The target is a YidB family protein from Elioraea tepidiphila.

Target sequence: MSLLHQLAAAAARWVAQGERPQDPLAALLTPMLRGAPVMLAPPQLRLLLTVVIALQRAGFGAQLRRWTGPGPRVPLPPEVLRHALGEARVNQWARQVGMEPSALVADLARVLPEAVSRMAAGAGGARRVLAAILCGQHTP

Starting nanobody, numbered sequentially along the chain: EVQLVESGGGQVETGGSLRLSCQASGSISSIDNVAWFRQRPGKEREFVATISFSSSQITYGSSVKGRFTISRDNAKSTVYLQMNSLKPEDTAVYYCYAQTKDDDSWGQGTQVTVSS

Here is the predicted structure of the unmutated complex.
Amino acid sequence: MSLLHQLAAAAARWVAQGERPQDPLAALLTPMLRGAPVMLAPPQLRLLLTVVIALQRAGFGAQLRRWTGPGPRVPLPPEVLRHALGEARVNQWARQVGMEPSALVADLARVLPEAVSRMAAGAGGARRVLAAILCGQHTP
Amino acid sequence: EVQLVESGGGQVETGGSLRLSCQASGSISSIDNVAWFRQRPGKEREFVATISFSSSQITYGSSVKGRFTISRDNAKSTVYLQMNSLKPEDTAVYYCYAQTKDDDSWGQGTQVTVSS
């Protein structure tokens, strides 16, 4: 199952919950954000890790690490995220969820700090993979 | 809190060079990254370059790679953007941006105009 199919499924779940369709990534991450320990579904995990790896490669590993710890979680400017993901990927994801590319990237930038924080606080393999990426042990 | 002041903007002919400076003051020891962004007329703001203070990693936007160089002078608390081989499409307001462990800050911007 591609990441693209999972983004479409997330948008459908958001509509069913009565939330606005412009926030498909927030819908994908809403189970984590409810404050209960929740194992990430594989498609949500793949999306989040794709973004984390891109930001690490673009030189924003310090921000990623701070999001896993205490203190305020300062979001990155959407333009950083657009650069790290690349125009082709952003445009492809935007088409698949029916969003403007700039709106998709703004929504990703807004949700990402808390999503990373919750992935780090969760259990299991997702936490270990995140830790390896942030320590530079996971090569692309 | 960190304050940022950009300087070095101006008018230059196509093919010319300019060096922008971003001087930081205040709580500068907490800075993680400094980046340059630009906003061309009628366009969205776009990423230009960044330097990580923790890892010294540097990255560039694709439209400026090979022509622009970001660098840092720790003694002066200043980040530079050397812009070579300038093109009319580089005409923009250039903004310095810093992210710290607790917040972020933007400069007020400096105008760069590249005449054909």
């Amino acid at each position: 199952m591609s990441l693209l199919h999972q983004l479409a499924a997330a948008a459908a779940r958001w509509v069913a919950q009565g939330e606005r369709p412009q926030d498909p990534l927030a819908a994908l991450l809403t189970p984590m954000l409810r404050g209960a320990p929740v194992m990430l579904a594989p498609p949500q995990l793949r999306l989040l890790l794709t973004v984390v790896i891109a930001l690490q490669r673009a030189g924003f590993g310090a921000q990623l690490r701070r999001w896993t710890g205490p203190g305020p979680r300062v979001p990155l400017p959407p333009e950083v995220l657009r650069h790290a993901l690349g125009e082709a990927r952003v445009n492809q994801w935007a088409r698949q969820v029916g969003m403007e590319p700039s709106a998709l990237v703004a929504d990703l930038a807004r949700v990402l700090p808390e999503a990373v924080s919750r992935m780090a606080a969760g259990a299991g393999g997702a936490r270990r993979v995140l830790a390896a990426i942030l320590c530079g042990q996971h090569t692309p | 809190e960190v304050q940022l002041v950009e300087s070095g903007g101006g008018q230059v002919e196509t093919g010319g060079s300019l060096r922008l400076s971003c001087q930081a003051s205040g709580s500068i020891s907490s800075i993680d990254n400094v980046a340059w962004f630009r906003q061309r007329p009628g366009k969205e703001r776009e990423f230009v370059a960044t330097i990580s203070f923790s890892s010294s990693q540097i990255t560039y936007g694709s439209s400026v790679k090979g022509r622009f160089t970001i660098s840092r002078d720790n003694a002066k608390s200043t980040v530079y953007l050397q812009m070579n081989s300038l093109k009319p499409e580089d005409t923009a307001v250039y903004y310095c941006y810093a992210q710290t462990k607790d917040d972020d800050s933007w400069g007020q911007g400096t105008q760069v105009t590249v005449s054909s």

All structures and outcomes described here come from computation, not from experiment.

## Design 1: K101W

In the binder's CDR3, K101 rests against target R66. What happens when it becomes tryptophan?

Predicted affinity is far lower, and no reliable pose emerges. The bulky ring may not fit where a flexible lysine does. The starting sequence remains the working design.

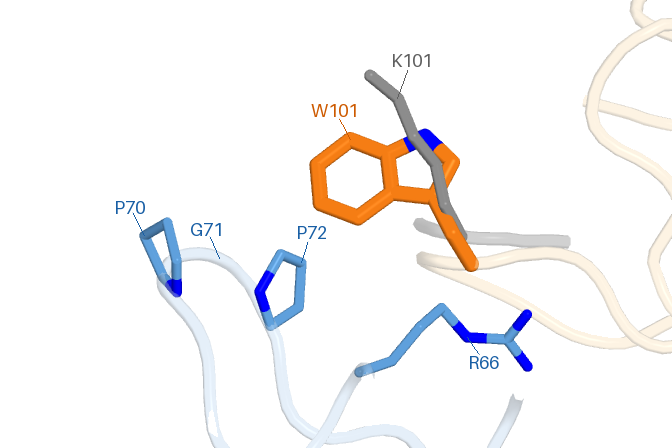
K101W near target R66 and P72, with the old side chain gray, the new one orange and target residues blue. Throughout, dashed lines are the polar contacts of just the one model drawn; the description keeps to bonds found in a majority of the models.

## Design 2: S52P and T59S

In CDR2, S52 grazes target G59, and T59 lies against target A58. How do proline and serine compare?

The modelled interaction gets weaker. P52 still grazes G59 and S59 hydrogen-bonds to target H83, but binder N33, Q57 and Q99 lose hydrogen bonds, possibly outweighing that gain. Neither change is kept.

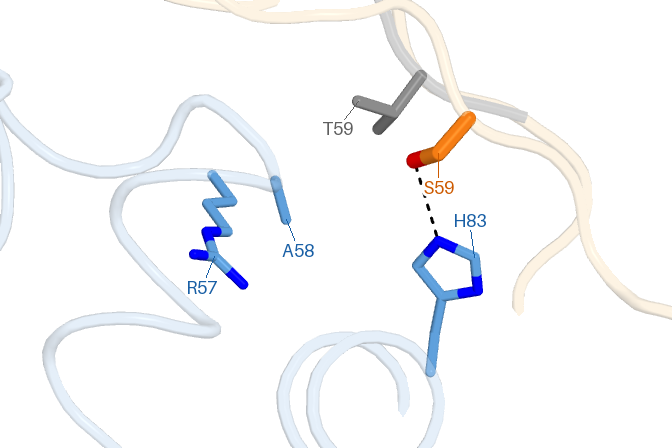
T59S beside target R57, A58 and H83.

## Design 3: Q57Y and Q99T

Q57 in CDR2 touches target G59 and hydrogen-bonds to target R57's backbone. Q99 in CDR3 touches target V74 and hydrogen-bonds to target Q63 and P75's backbone. What does replacing both do?

This design is predicted to bind far worse and cannot be placed reliably. Threonine may be too short for glutamine's hydrogen bonds, though either change could be responsible.

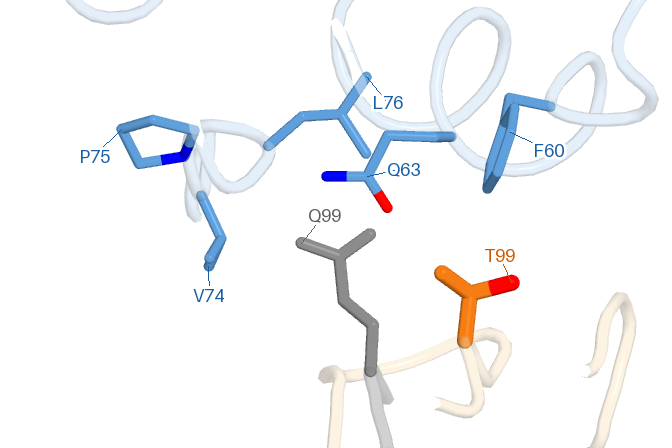
Q99T among target Q63, V74 and P75.

## Design 4: D32Y and K101Q

D32 in CDR1 touches target A62 and Q63 and forms a salt bridge with target R66, which binder K101 also contacts. How do uncharged replacements fare?

They are expected to reduce affinity sharply, leaving the pose uncertain. Losing the charge pairing with R66 plausibly contributes.

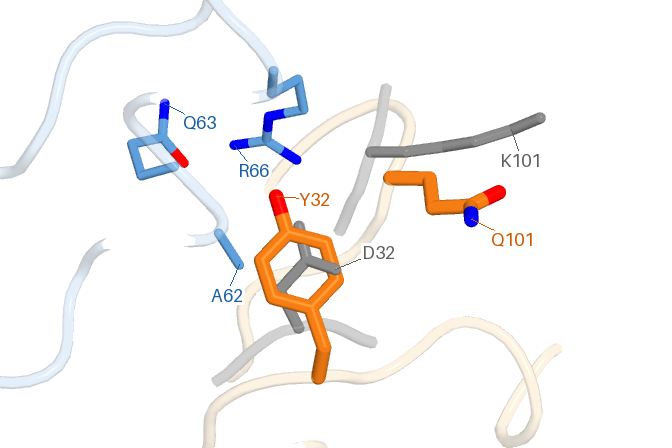
D32Y and K101Q with target A62, Q63 and R66.

## Design 5: D32Q and T50V

Binder D32 pairs with target R66, while T50 in CDR2 touches target F60. What follows from glutamine and valine, which roughly resemble them in shape?

The modelled interaction gets much weaker, with no dependable pose. The missing negative charge is again a suspect, but valine's effect cannot be separated out.

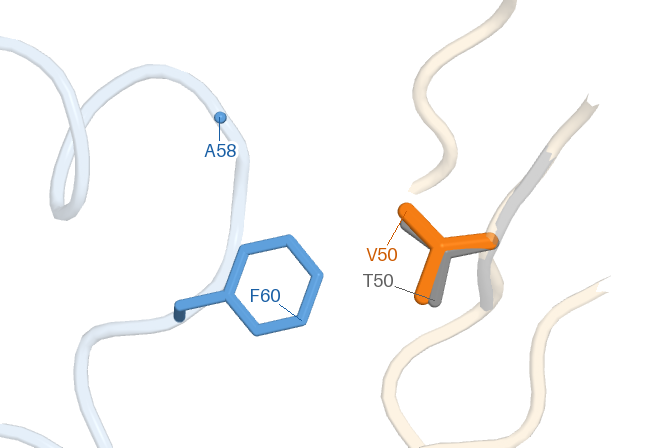
T50V overlaid on the earlier pose, near target A58 and F60.

## Design 6: Q57R and T59R

Binder Q57 and T59 contact the target's R57–G59 stretch. What if both become arginine?

Predicted affinity is much lower, and the pose is unresolved. Two long, positive side chains may crowd this stretch or repel the target's own arginine.

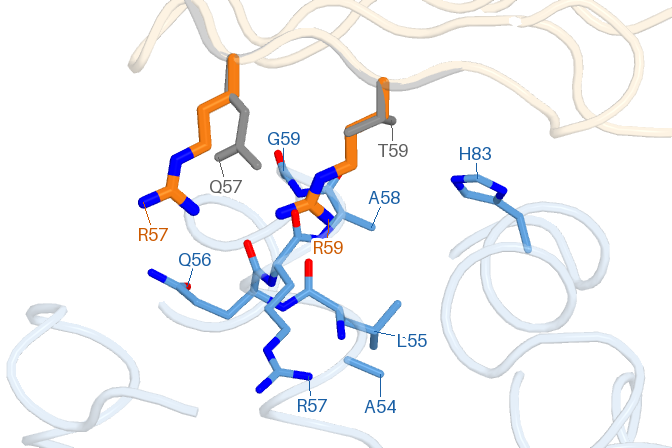
Q57R and T59R overlaid on the earlier pose, near target R57, A58, G59 and H83.

## Design 7: Y97E and D102G

In CDR3, Y97 sits against target P77, and D102 brushes target P72 and V74. What do glutamate and glycine bring?

The pair is expected to hurt badly, and no trustworthy pose results. Aromatic rings pack well against proline, so losing tyrosine may matter, while glycine could loosen the loop.

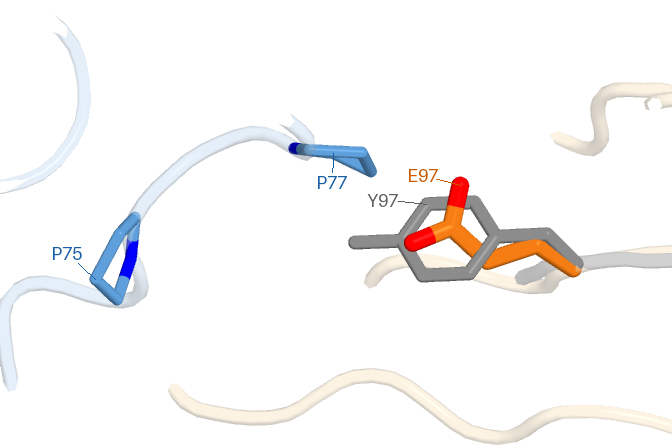
Y97E overlaid on the earlier pose, beside target P75 and P77.

## Design 8: D32I and T50D

Binder D32 pairs with target R66, and binder T50 meets target F60. What if position 32 turns hydrophobic and position 50 acidic?

The design is predicted to bind worse. It adopts a different pose, where I32 touches F60 and D50 has no consistent partner. Removing the salt bridge and putting a charge beside a hydrophobic ring may both encourage the move.

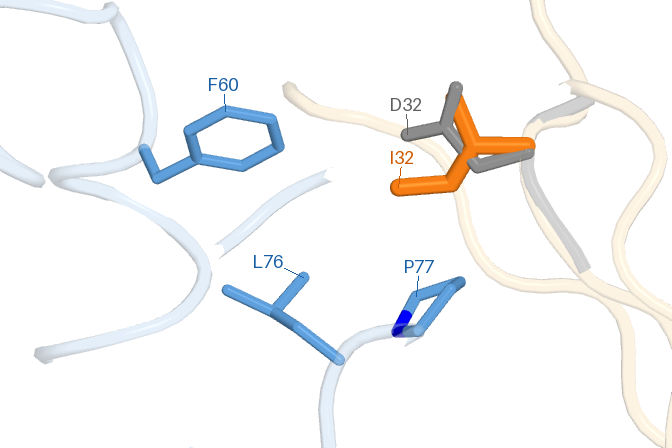
D32I with target F60, L76 and P77, the old binder overlaid on the new pose.

## Design 9: S52L

Binder S52 only skims target G59. What does a larger leucine do?

It is expected to reduce affinity. In a shifted pose, L52 meets target A58 and G59, and binder Y97, Q99 and W106 gain contacts. However, binder D32 loses its salt bridge to target R66, and binder N33 leaves target F60. The added packing apparently fails to compensate.

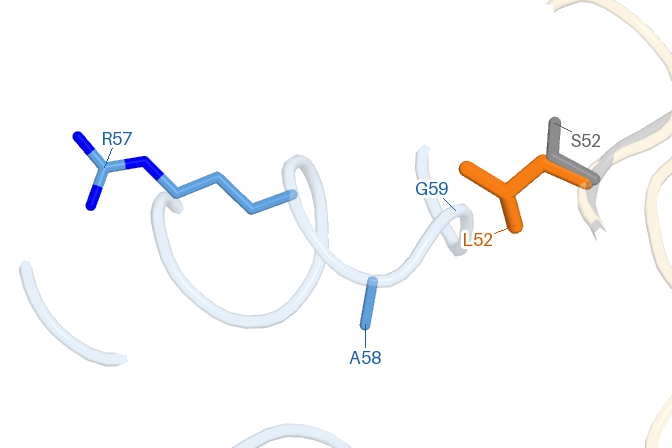
S52L near target A58 and G59, the old binder overlaid on the new pose.

## Design 10: T59L

Binder T59 touches the target's small A58. How does leucine fare there?

The modelled interaction gets far weaker, with no reliable placement. Space beside A58 may be too tight for leucine, or threonine's hydroxyl may matter.

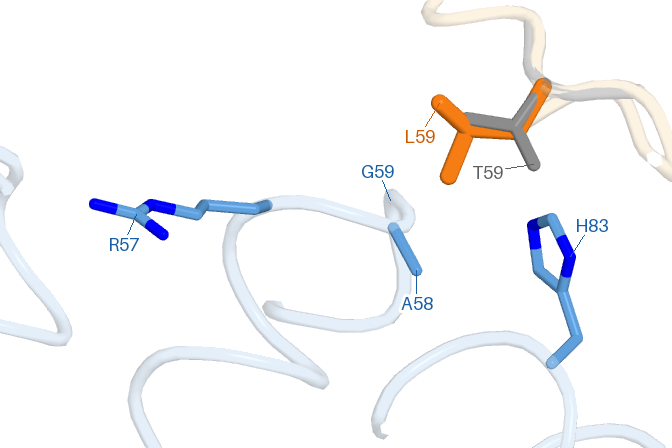
T59L overlaid on the earlier pose, near target A58 and H83.

## Design 11: T50D

Binder T50 leans on target F60. What does aspartate do on its own?

It is expected to hurt greatly, and the pose is uncertain. Burying a charge against phenylalanine is probably costly. Contacts do not explain why the loss is milder alongside D32I.

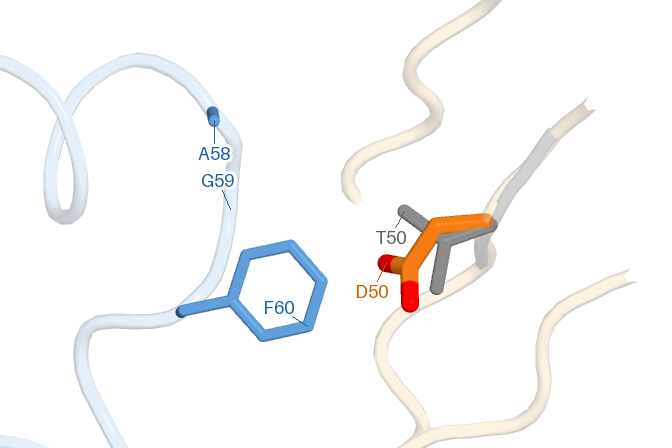
T50D overlaid on the earlier pose, beside target A58, G59 and F60.

## Design 12: Y97T

Binder Y97 covers target P77. What happens with threonine instead?

Predicted affinity is far lower, without a dependable pose. Both replacements of Y97 remove the ring, suggesting that its broad contact with proline matters.

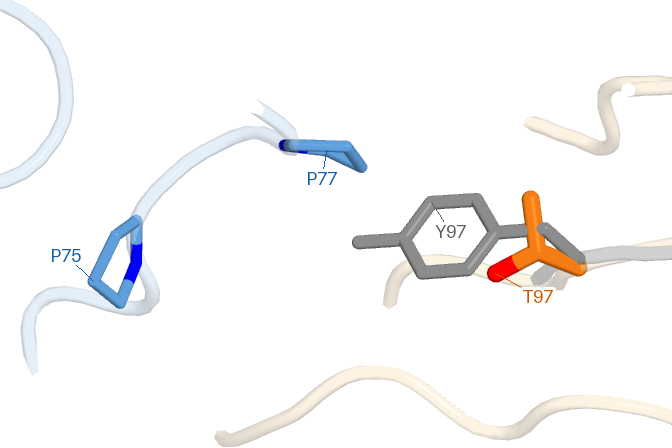
Y97T overlaid on the earlier pose, near target P75 and P77.

## Design 13: D102R

Binder D102 makes only glancing contact with target P72 and V74. What does reversing its charge do?

The change is expected to enhance affinity, and it joins the working design. R102 touches the same residues just as lightly, while binder R45 loses its salt bridge to target E79, so the contacts do not explain the gain.

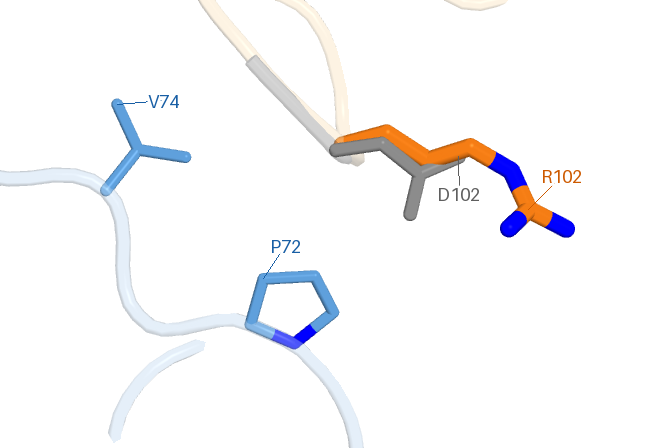
D102R beside target P72 and V74.

## Design 14: S54D

S54 in CDR2 lightly touches target A62 and R65. What comes of an aspartate near that arginine?

This design is predicted to bind far worse than the working design. D54 finds no stable partner, and binder Q57 loses its hydrogen bond to target R57's backbone, although binder R45 regains its salt bridge and T100's backbone bonds to target R66. An unpaired charge may be the cost. S54 stays.

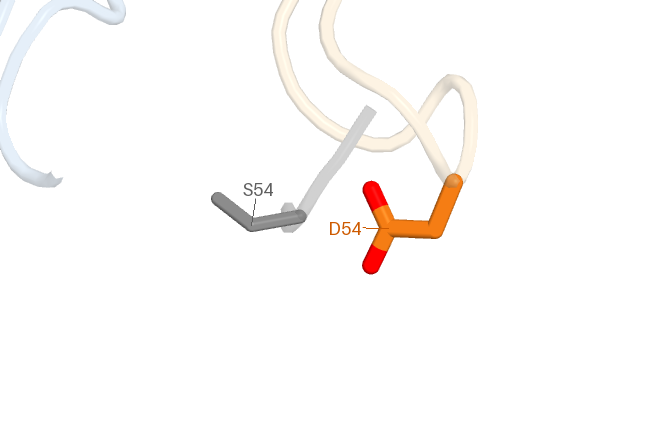
S54D with the old binder overlaid on the new pose and no target residue near enough to draw.

## Design 15: N33F and Q57K

N33 in CDR1 touches target F60 and hydrogen-bonds to target Q63 and G59's backbone. Binder Q57 contacts target G59 and R57's backbone. How do phenylalanine and lysine compare?

The modelled interaction gets stronger, and both changes are kept. F33 nestles against target F60, Q63 and L76, while K57 retains the backbone hydrogen bond and also reaches target A58. Binder D32 and T59 gain hydrogen bonds to target Q63 and H83, respectively, though binder T50 leaves F60. Filling a hydrophobic patch may help, but neither change can be credited alone.

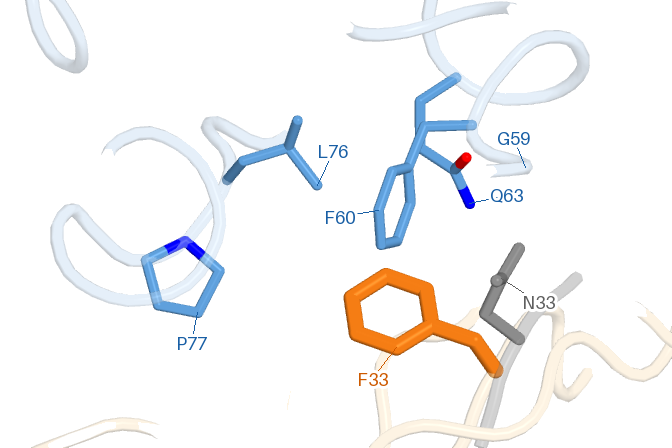
N33F among target F60, Q63 and L76.

## Design 16: R102T

Binder R102 now rests against target P72. What does a small, neutral threonine do?

Predicted affinity is about the same, and the working design keeps R102. T102 also contacts P72, so the earlier gain may reflect removing aspartate more than adding arginine.

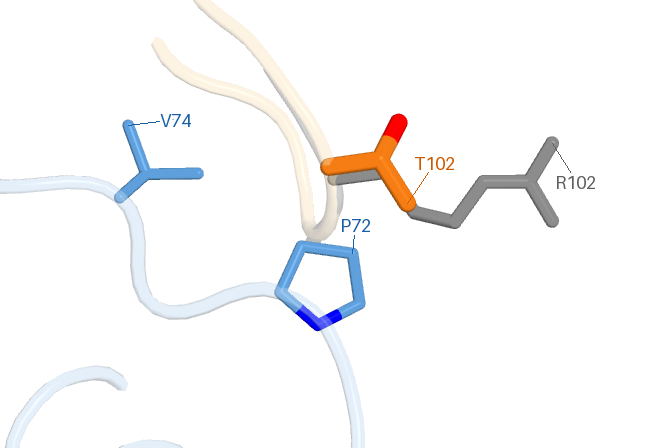
R102T beside target P72 and V74.

## What the predictions favor

The best design carries N33F, Q57K and D102R, and is predicted to bind far better than the start.

Final sequence: EVQLVESGGGQVETGGSLRLSCQASGSISSIDFVAWFRQRPGKEREFVATISFSSSKITYGSSVKGRFTISRDNAKSTVYLQMNSLKPEDTAVYYCYAQTKRDDSWGQGTQVTVSS

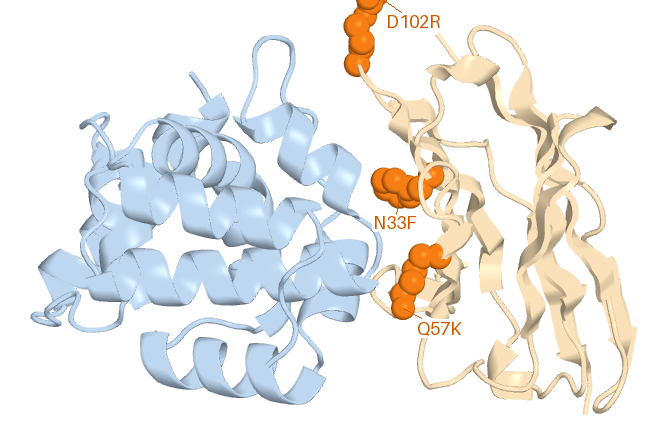
The final complex, with the target pale blue, the binder pale orange and side chains that differ from the start as orange spheres.

The predictions favor aromatic side chains against the target's nonpolar surfaces: binder Y97 on target P77 and, in combination with K57, binder F33 on target F60 and L76. Around these lie polar contacts, with binder D32 paired to target R66, K57 and Q99 bonded to the target backbone, and the small T59 meeting target H83. Binder position 102 accepts arginine or threonine in preference to aspartate.

The framework also takes part, though no design changes it. Binder F37 and F47 together cover target P77, E79, V80 and H83, binder R45 pairs with target E79, and binder E44 bonds to target S102.

On the binder, the predictions disfavor aspartate at 50 or 54, leucine at 52 or 59, tryptophan at 101 and loss of the ring at 97. Designs replacing D32 or Q99 also have lower predicted affinity, although those changes only occur in pairs.